Nanobody variants against Aneurinibacillus UPF0102 protein AF333_09925

Target protein AF333_09925, possibly a single domain: MTPPRKTNKQKGEDGELFACRYLEEKGYQLERRNFRTRTGEIDLIMRDGDWLVFIEVKMRTSDMYGHGSEAITAAKQRTIHRTALEYLLQYYGGSTVHSFRFDVIVVTVAASYSEPEIMHILHAF

Starting nanobody: QLQLVESGGGLVQAGGSMRLSCAASRNIRDHMVGWHRQAPGKQRELVAKIVGELTNYADSVKGRFTISRDNTKNTVYLQMNSLKVEDTAVYYCAALELPGITDYWGQGTQVTVSS

Predicted complex (target, then binder):
Amino acid sequence: MTPPRKTNKQKGEDGELFACRYLEEKGYQLERRNFRTRTGEIDLIMRDGDWLVFIEVKMRTSDMYGHGSEAITAAKQRTIHRTALEYLLQYYGGSTVHSFRFDVIVVTVAASYSEPEIMHILHAF
Amino acid sequence: QLQLVESGGGLVQAGGSMRLSCAASRNIRDHMVGWHRQAPGKQRELVAKIVGELTNYADSVKGRFTISRDNTKNTVYLQMNSLKVEDTAVYYCAALELPGITDYWGQGTQVTVSS
Repeated sequence: MTPPRKTNKQKGEDGELFACRYLEEKGYQLERRNFRTRTGEIDLIMRDGDWLVFIEVKMRTSDMYGHGSEAITAAKQRTIHRTALEYLLQYYGGSTVHSFRFDVIVVTVAASYSEPEIMHILHAF
Repeated sequence: QLQLVESGGGLVQAGGSMRLSCAASRNIRDHMVGWHRQAPGKQRELVAKIVGELTNYADSVKGRFTISRDNTKNTVYLQMNSLKVEDTAVYYCAALELPGITDYWGQGTQVTVSS
């Protein structure tokens, strides 16, 4: 019996969950997924020790892999930065969280059933 | 370099109102901007913060103080109503800038609430 095929939406959600699990195996702790405001959205918010890490997850197939494709536009960066400040205000207003960064996780999926590849770009933006 | 200059402090009687202004040397549209205060002999404490349309307040000032901004003037305000003697402090404006996580601070403005 062949398992049901996943939709494109389910593959995207699986990619974010895969990135989350990958980072959890490296000792990160999940704080929030898909944090959204009127400004925008952040895919993953995780703790790496004392660091609060705001993560953009990008999904790619191996056919579309290119060095410049990991970049985030200046407009998207500003949106993510603003949304992260809103997160900090809402959950860390009087807090002493002074170490936070913005990372990119690129999840590359092959056409086969092989496990996705992860590229983790720390301090990406 | 971002410069922040506070104004509007002074002497006020308990129960009165006062508005502080924090003028920025450039655009602060994408900054988290806040007011902190320090009374003599005490640690500096957060009073209020704003980013975009979102605000946060210390419990001791909720319902009495309102933070707001005017981006056309690069200015953040603290409206202080129903002032109490314990609100007496030097009030500082601070802005958090990304990337780089840089804090900028003003020199402060004295608020004195007399009974």

The target site comprises a helical stretch from R78 to Q90, the following loop from G93 to T96, strand residues F100 and F102, and loop residues R38 and F125. Numbering is sequential along each chain, including the nanobody's binding loops, CDR1 to CDR3. All structures and outcomes here are computed, and none has been tested experimentally. The starting nanobody, which has no reliable placement on the target, is the first running best.

What does K49→F/I101→V, in CDR2 and CDR3, do to the starting design? Predicted binding is weaker, so the start stays. An aromatic ring replaces a positive charge and a branched side chain shortens, but neither design docks convincingly, so contacts cannot explain the difference.

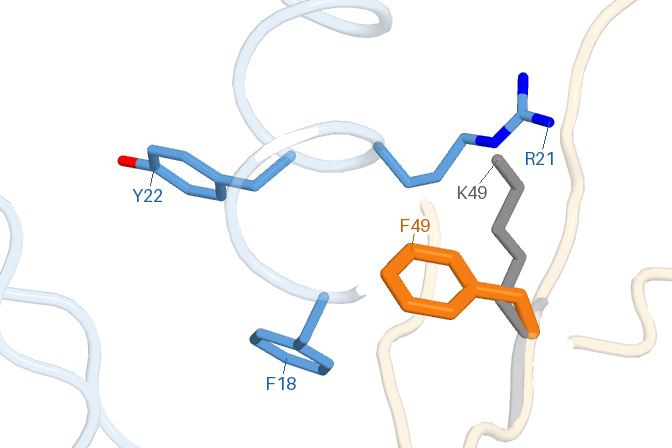
K49→F near target F18, R21 and Y22, with the old binder laid onto the new pose, the old side chain gray, the new orange and target residues blue. Throughout, dashed lines are the polar contacts of just the one model drawn; only those that persist from model to model count as bonds in the text.

How does I101→A fare alone in CDR3? Computed binding goes up sharply, and this variant becomes the running best. The nanobody now takes a defined position, with A101 against target F100. A methyl group may let the loop settle beside that ring where bulkier isoleucine cannot.

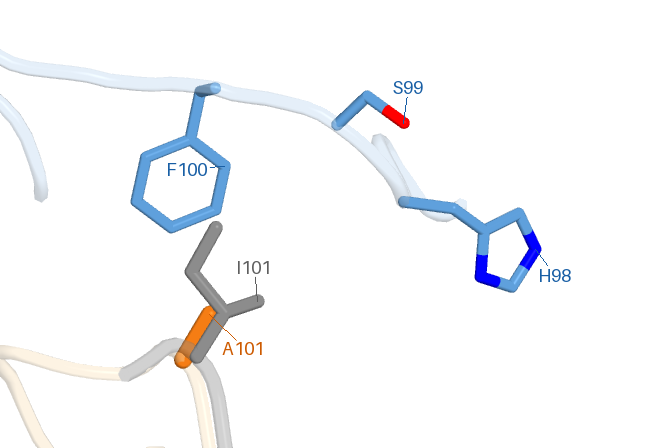
I101→A beside target H98, S99 and F100.

With A101 in place, what follows from E53→Y/L98→S? The pair is predicted to weaken binding greatly and is dropped. In the running best, E53 in CDR2 forms a salt bridge with target R38, while L98 in CDR3 nestles among target H81, L85, F100 and F102. The variant cannot be placed reliably. Tyrosine lacks the charge and serine the hydrophobic bulk, so either could be responsible.

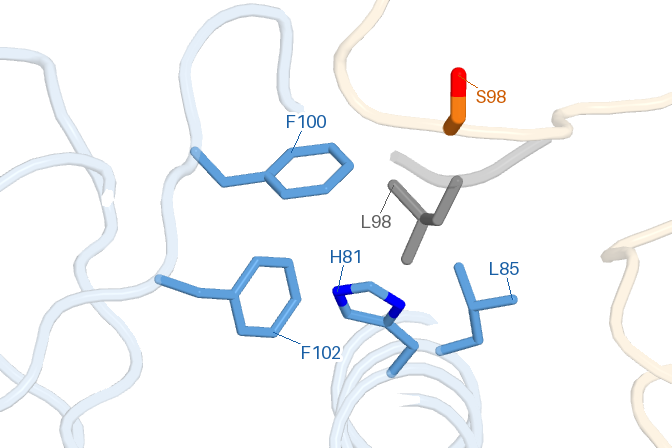
L98→S laid onto the earlier pose, among target H81, L85, F100 and F102.

What about E53→V/P99→Y? It underperforms in silico and is not kept. The nanobody docks differently: V53 only grazes target H98, giving up the salt bridge, and CDR3 position 99 moves from target H81 to R38 and T39. Losing either the charge or proline's rigidity might cause the shift.

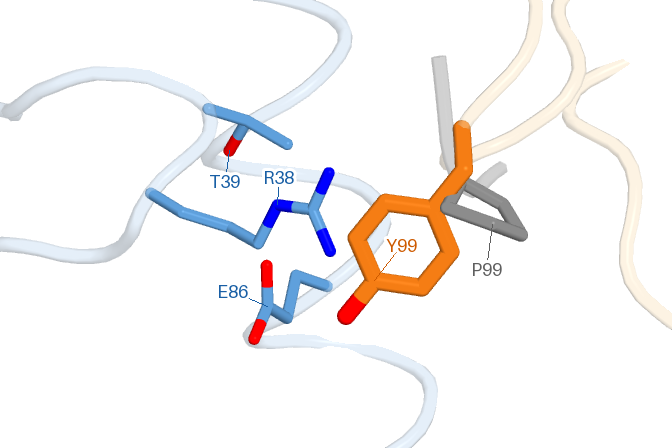
P99→Y near target R38, T39 and E86, with the old binder laid onto the new pose.

Does V51→E in CDR2 help or hurt? Computed binding falls steeply, so valine stays. V51 rests against L85, E86 and L89 on the target helix. Glutamate would put a negative charge beside leucines and another acid, a plausible reason why the variant has no dependable placement.

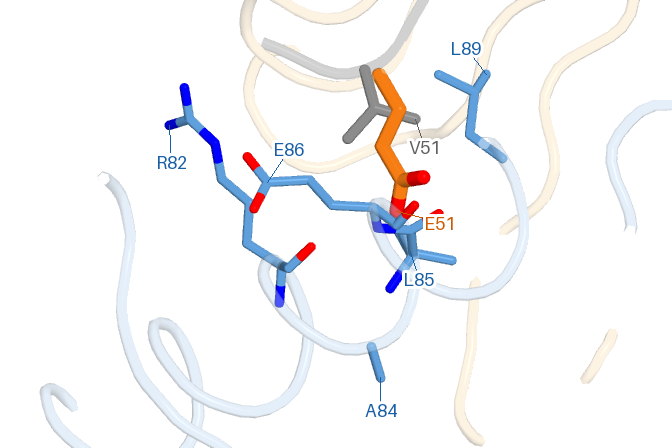
V51→E laid onto the earlier pose, near target L85, E86 and L89.

What is the effect of D30→I/L98→F? The predicted effect is strongly negative, and both changes are discarded. Isoleucine removes the salt bridge from D30 in CDR1 to target R82, and phenylalanine may crowd the space L98 fills beside target F100 and F102. The variant's docking is uncertain, and the two effects cannot be separated.

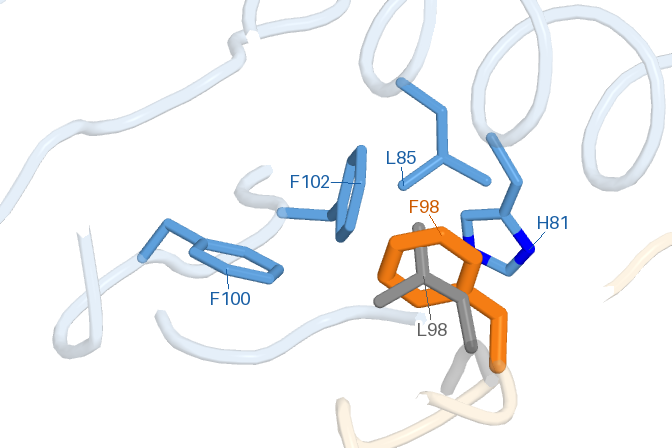
L98→F among target H81, L85, F100 and F102.

How does K49→W compare with the running best? Predicted binding is much weaker, and lysine is retained. K49 lies against target L89, whereas the tryptophan variant finds no clear position. The edge of the helix may accommodate a slim, flexible chain more readily than a rigid double ring.

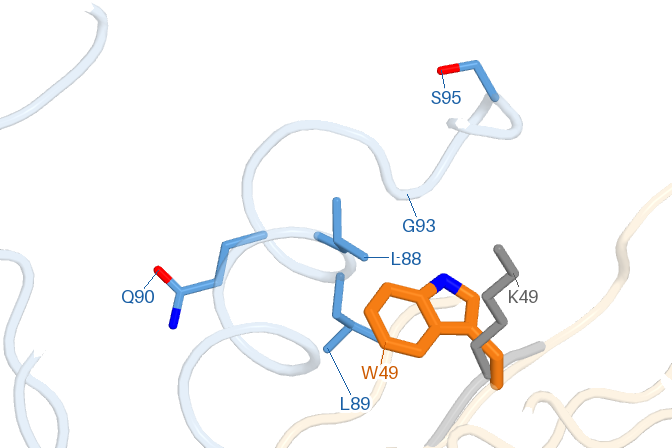
K49→W laid onto the earlier pose, near target L88, L89 and G93.

What happens with M32→V/L98→M, in CDR1 and CDR3? The variant underperforms badly in silico and is set aside. M32 reaches target L85, L88 and L89, and L98 sits between the helix and the strand phenylalanines. Both replacements are hydrophobic, yet the docking becomes unreliable, suggesting that length or shape matters at one or both positions.

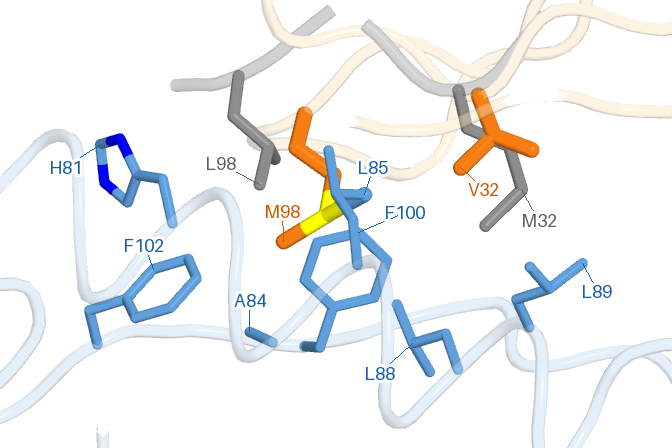
M32→V/L98→M near target L85, L88, L89, F100 and F102.

Which way does K49→A/E53→D move the prediction? Computed binding goes far down, leaving the running best as it is. Both CDR2 side chains shorten, and no trustworthy complex emerges. Alanine may lose touch with target L89, while aspartate keeps the charge but may fall short of target R38.

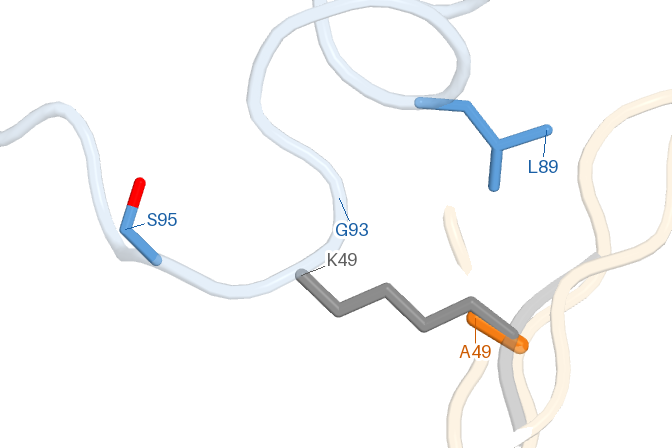
K49→A laid onto the earlier pose, near target L89, G93 and S95.

What does L96→F/D103→E do in CDR3? It is predicted to strengthen binding greatly, and both changes join A101 in the running best. L96 meets only target L85, while F96 also reaches target T96 and F100. D103 has no consistent partner, but the longer E103 hydrogen-bonds to target T96. Extra reach may help at either position.

Elsewhere, binder M32 trades target L89 for G94, binder L98 trades target H81 for A84, and binder K49 gains a hydrogen bond to the target G94 backbone.

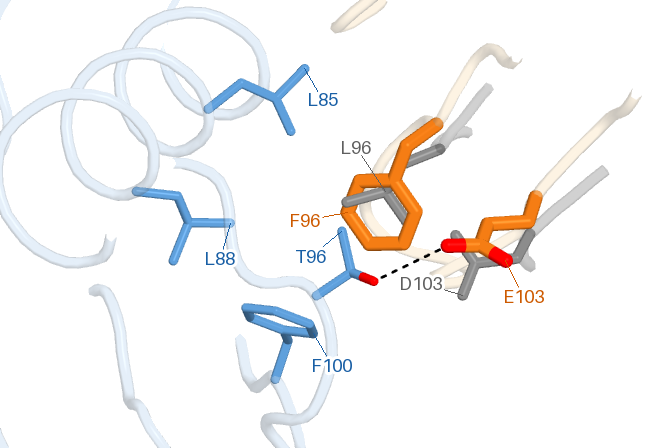
L96→F/D103→E near target L85, L88, T96 and F100.

How does R29→D/H31→Y in CDR1 fare? It outperforms the running best in silico and replaces it. R29 only brushes target R82, whereas D29 makes a backbone hydrogen bond to it, and neighbouring D30 gains a salt bridge with target R78. Position 31 skims target L85 before and after. A more acidic loop plausibly suits these arginines, though neither change is tested alone.

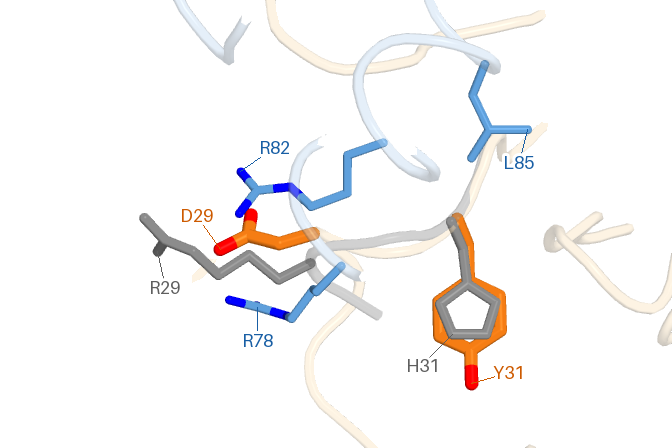
R29→D/H31→Y near target R78, R82 and L85.

What comes of P99→V? Predicted binding is far weaker, so proline stays. P99 fits against target H81, F102 and F125, of which valine keeps only H81, and binder D29 loses its hydrogen bond to target R82. Proline's ring may hold CDR3 in a shape that reaches the phenylalanines.

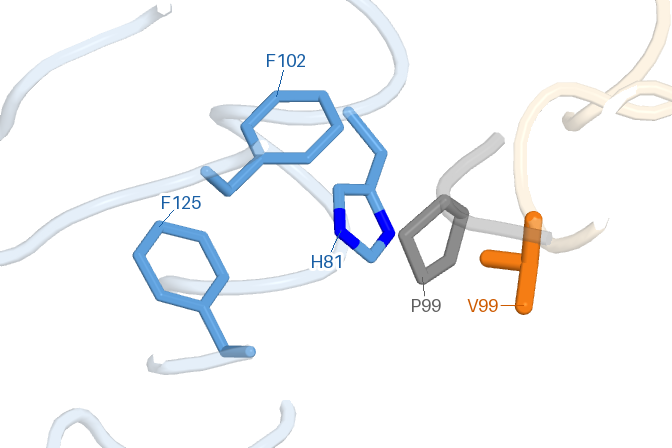
P99→V beside target H81, F102 and F125.

And F96→V/P99→T? Computed binding drops heavily, and neither change is kept. F96 covers target L85, T96 and F100, while P99 meets the aromatic cluster around target F102. Replacing both rings with small branched side chains probably undoes that fit, and the nanobody's position becomes uncertain.

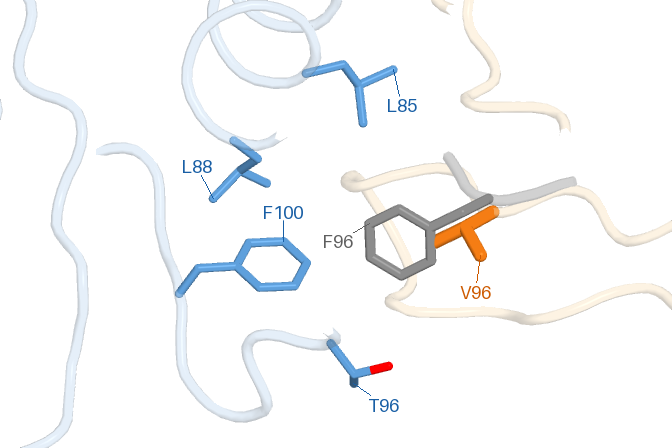
F96→V near target L85, L88, T96 and F100.

Where does N56→Q/F96→L rank? It underperforms by a wide margin in silico and is dropped. In CDR2, Q56 touches target L89 just as N56 does, but L96 retains only target L85. Binder D29 and E103 lose their hydrogen bonds, and binder P99 leaves target F125. A salt bridge from D30 to target R82 and added contact between E53 and target R38 apparently do not compensate.

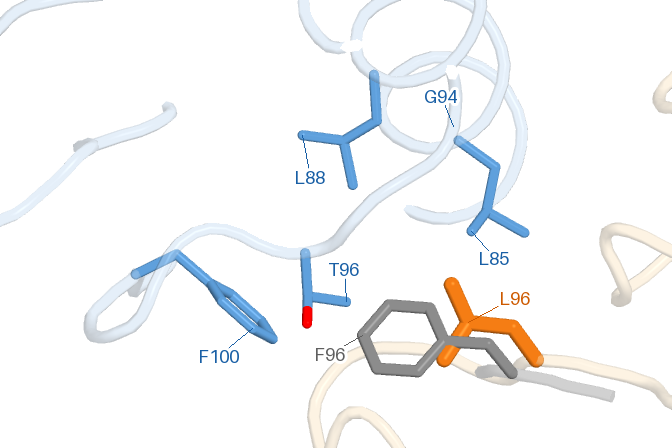
F96→L near target L85, G94, T96 and F100.

What results from I50→P/F96→Y? The predicted effect is large and negative, so the running best stands. I50 hardly meets target L89, but proline there could distort the CDR2 backbone. Tyrosine adds a hydroxyl that may fit poorly near target L85 and F100. Without a credible complex, both explanations remain open.

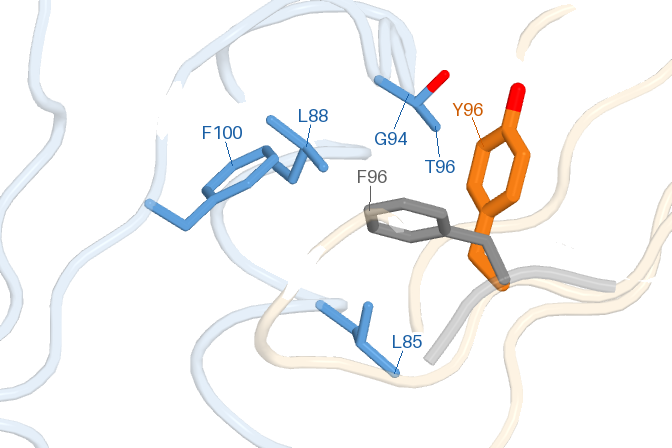
F96→Y laid onto the earlier pose, near target L85, T96 and F100.

How does N56→Y/F96→L compare? Predicted binding is weaker, and the pair is not kept. Y56 extends beyond target L89 to G93 and G94, while L96 again loses target T96 and F100. Binder M32 moves from target G94 to L88, and binder K49 shifts its hydrogen bond from the target backbone at G94 to G93. The setback is smaller than with N56→Q/F96→L, so tyrosine's broader contact may partly offset the missing ring.

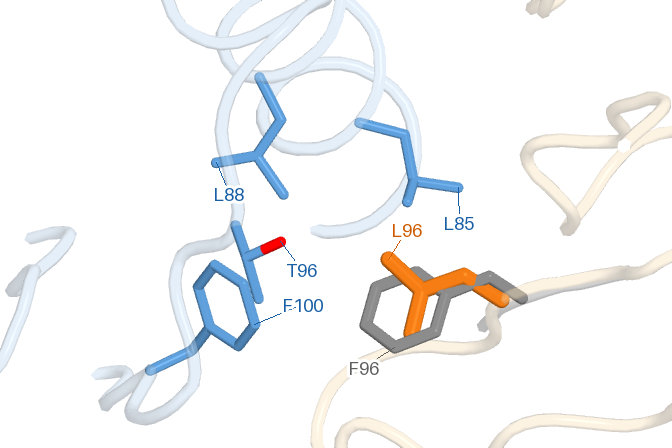
F96→L beside target L85, L88, T96 and F100.

The overall best carries R29→D/H31→Y/L96→F/I101→A/D103→E, with a confidently modelled interface and far stronger predicted binding than the start: QLQLVESGGGLVQAGGSMRLSCAASRNIDDYMVGWHRQAPGKQRELVAKIVGELTNYADSVKGRFTISRDNTKNTVYLQMNSLKVEDTAVYYCAAFELPGATEYWGQGTQVTVSS

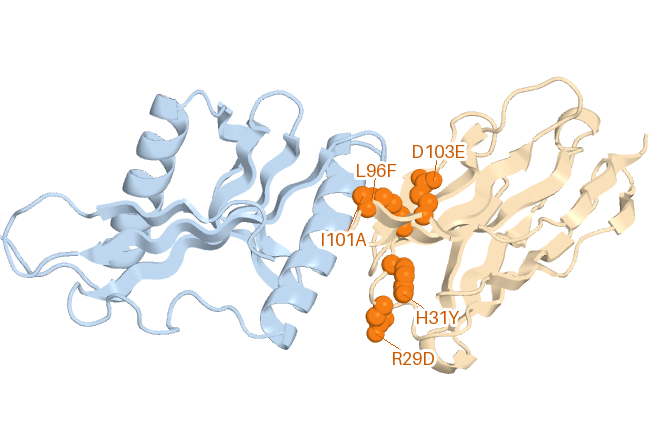
The final complex, with the target pale blue, the nanobody pale orange and side chains that differ from the start as orange spheres.

The predictions favor a closely fitted hydrophobic CDR3 over target L85, F100, F102 and F125, with a small alanine at 101 and proline at 99. Phenylalanine at 96 and leucine at 98 also appear preferred, although they are varied only in pairs. Binder M32 and V51 cover the helix leucines, and flexible K49 reaches the adjoining loop. Around this core, the favored design uses acidic residues: D29 and D30 toward target R82 and R78, E53 toward target R38, and E103 toward target T96. The predictions argue against a negative charge at 51, a bulky ring at 49, isoleucine at 101 and replacing P99, and against assuming that one hydrophobic side chain can stand in for another.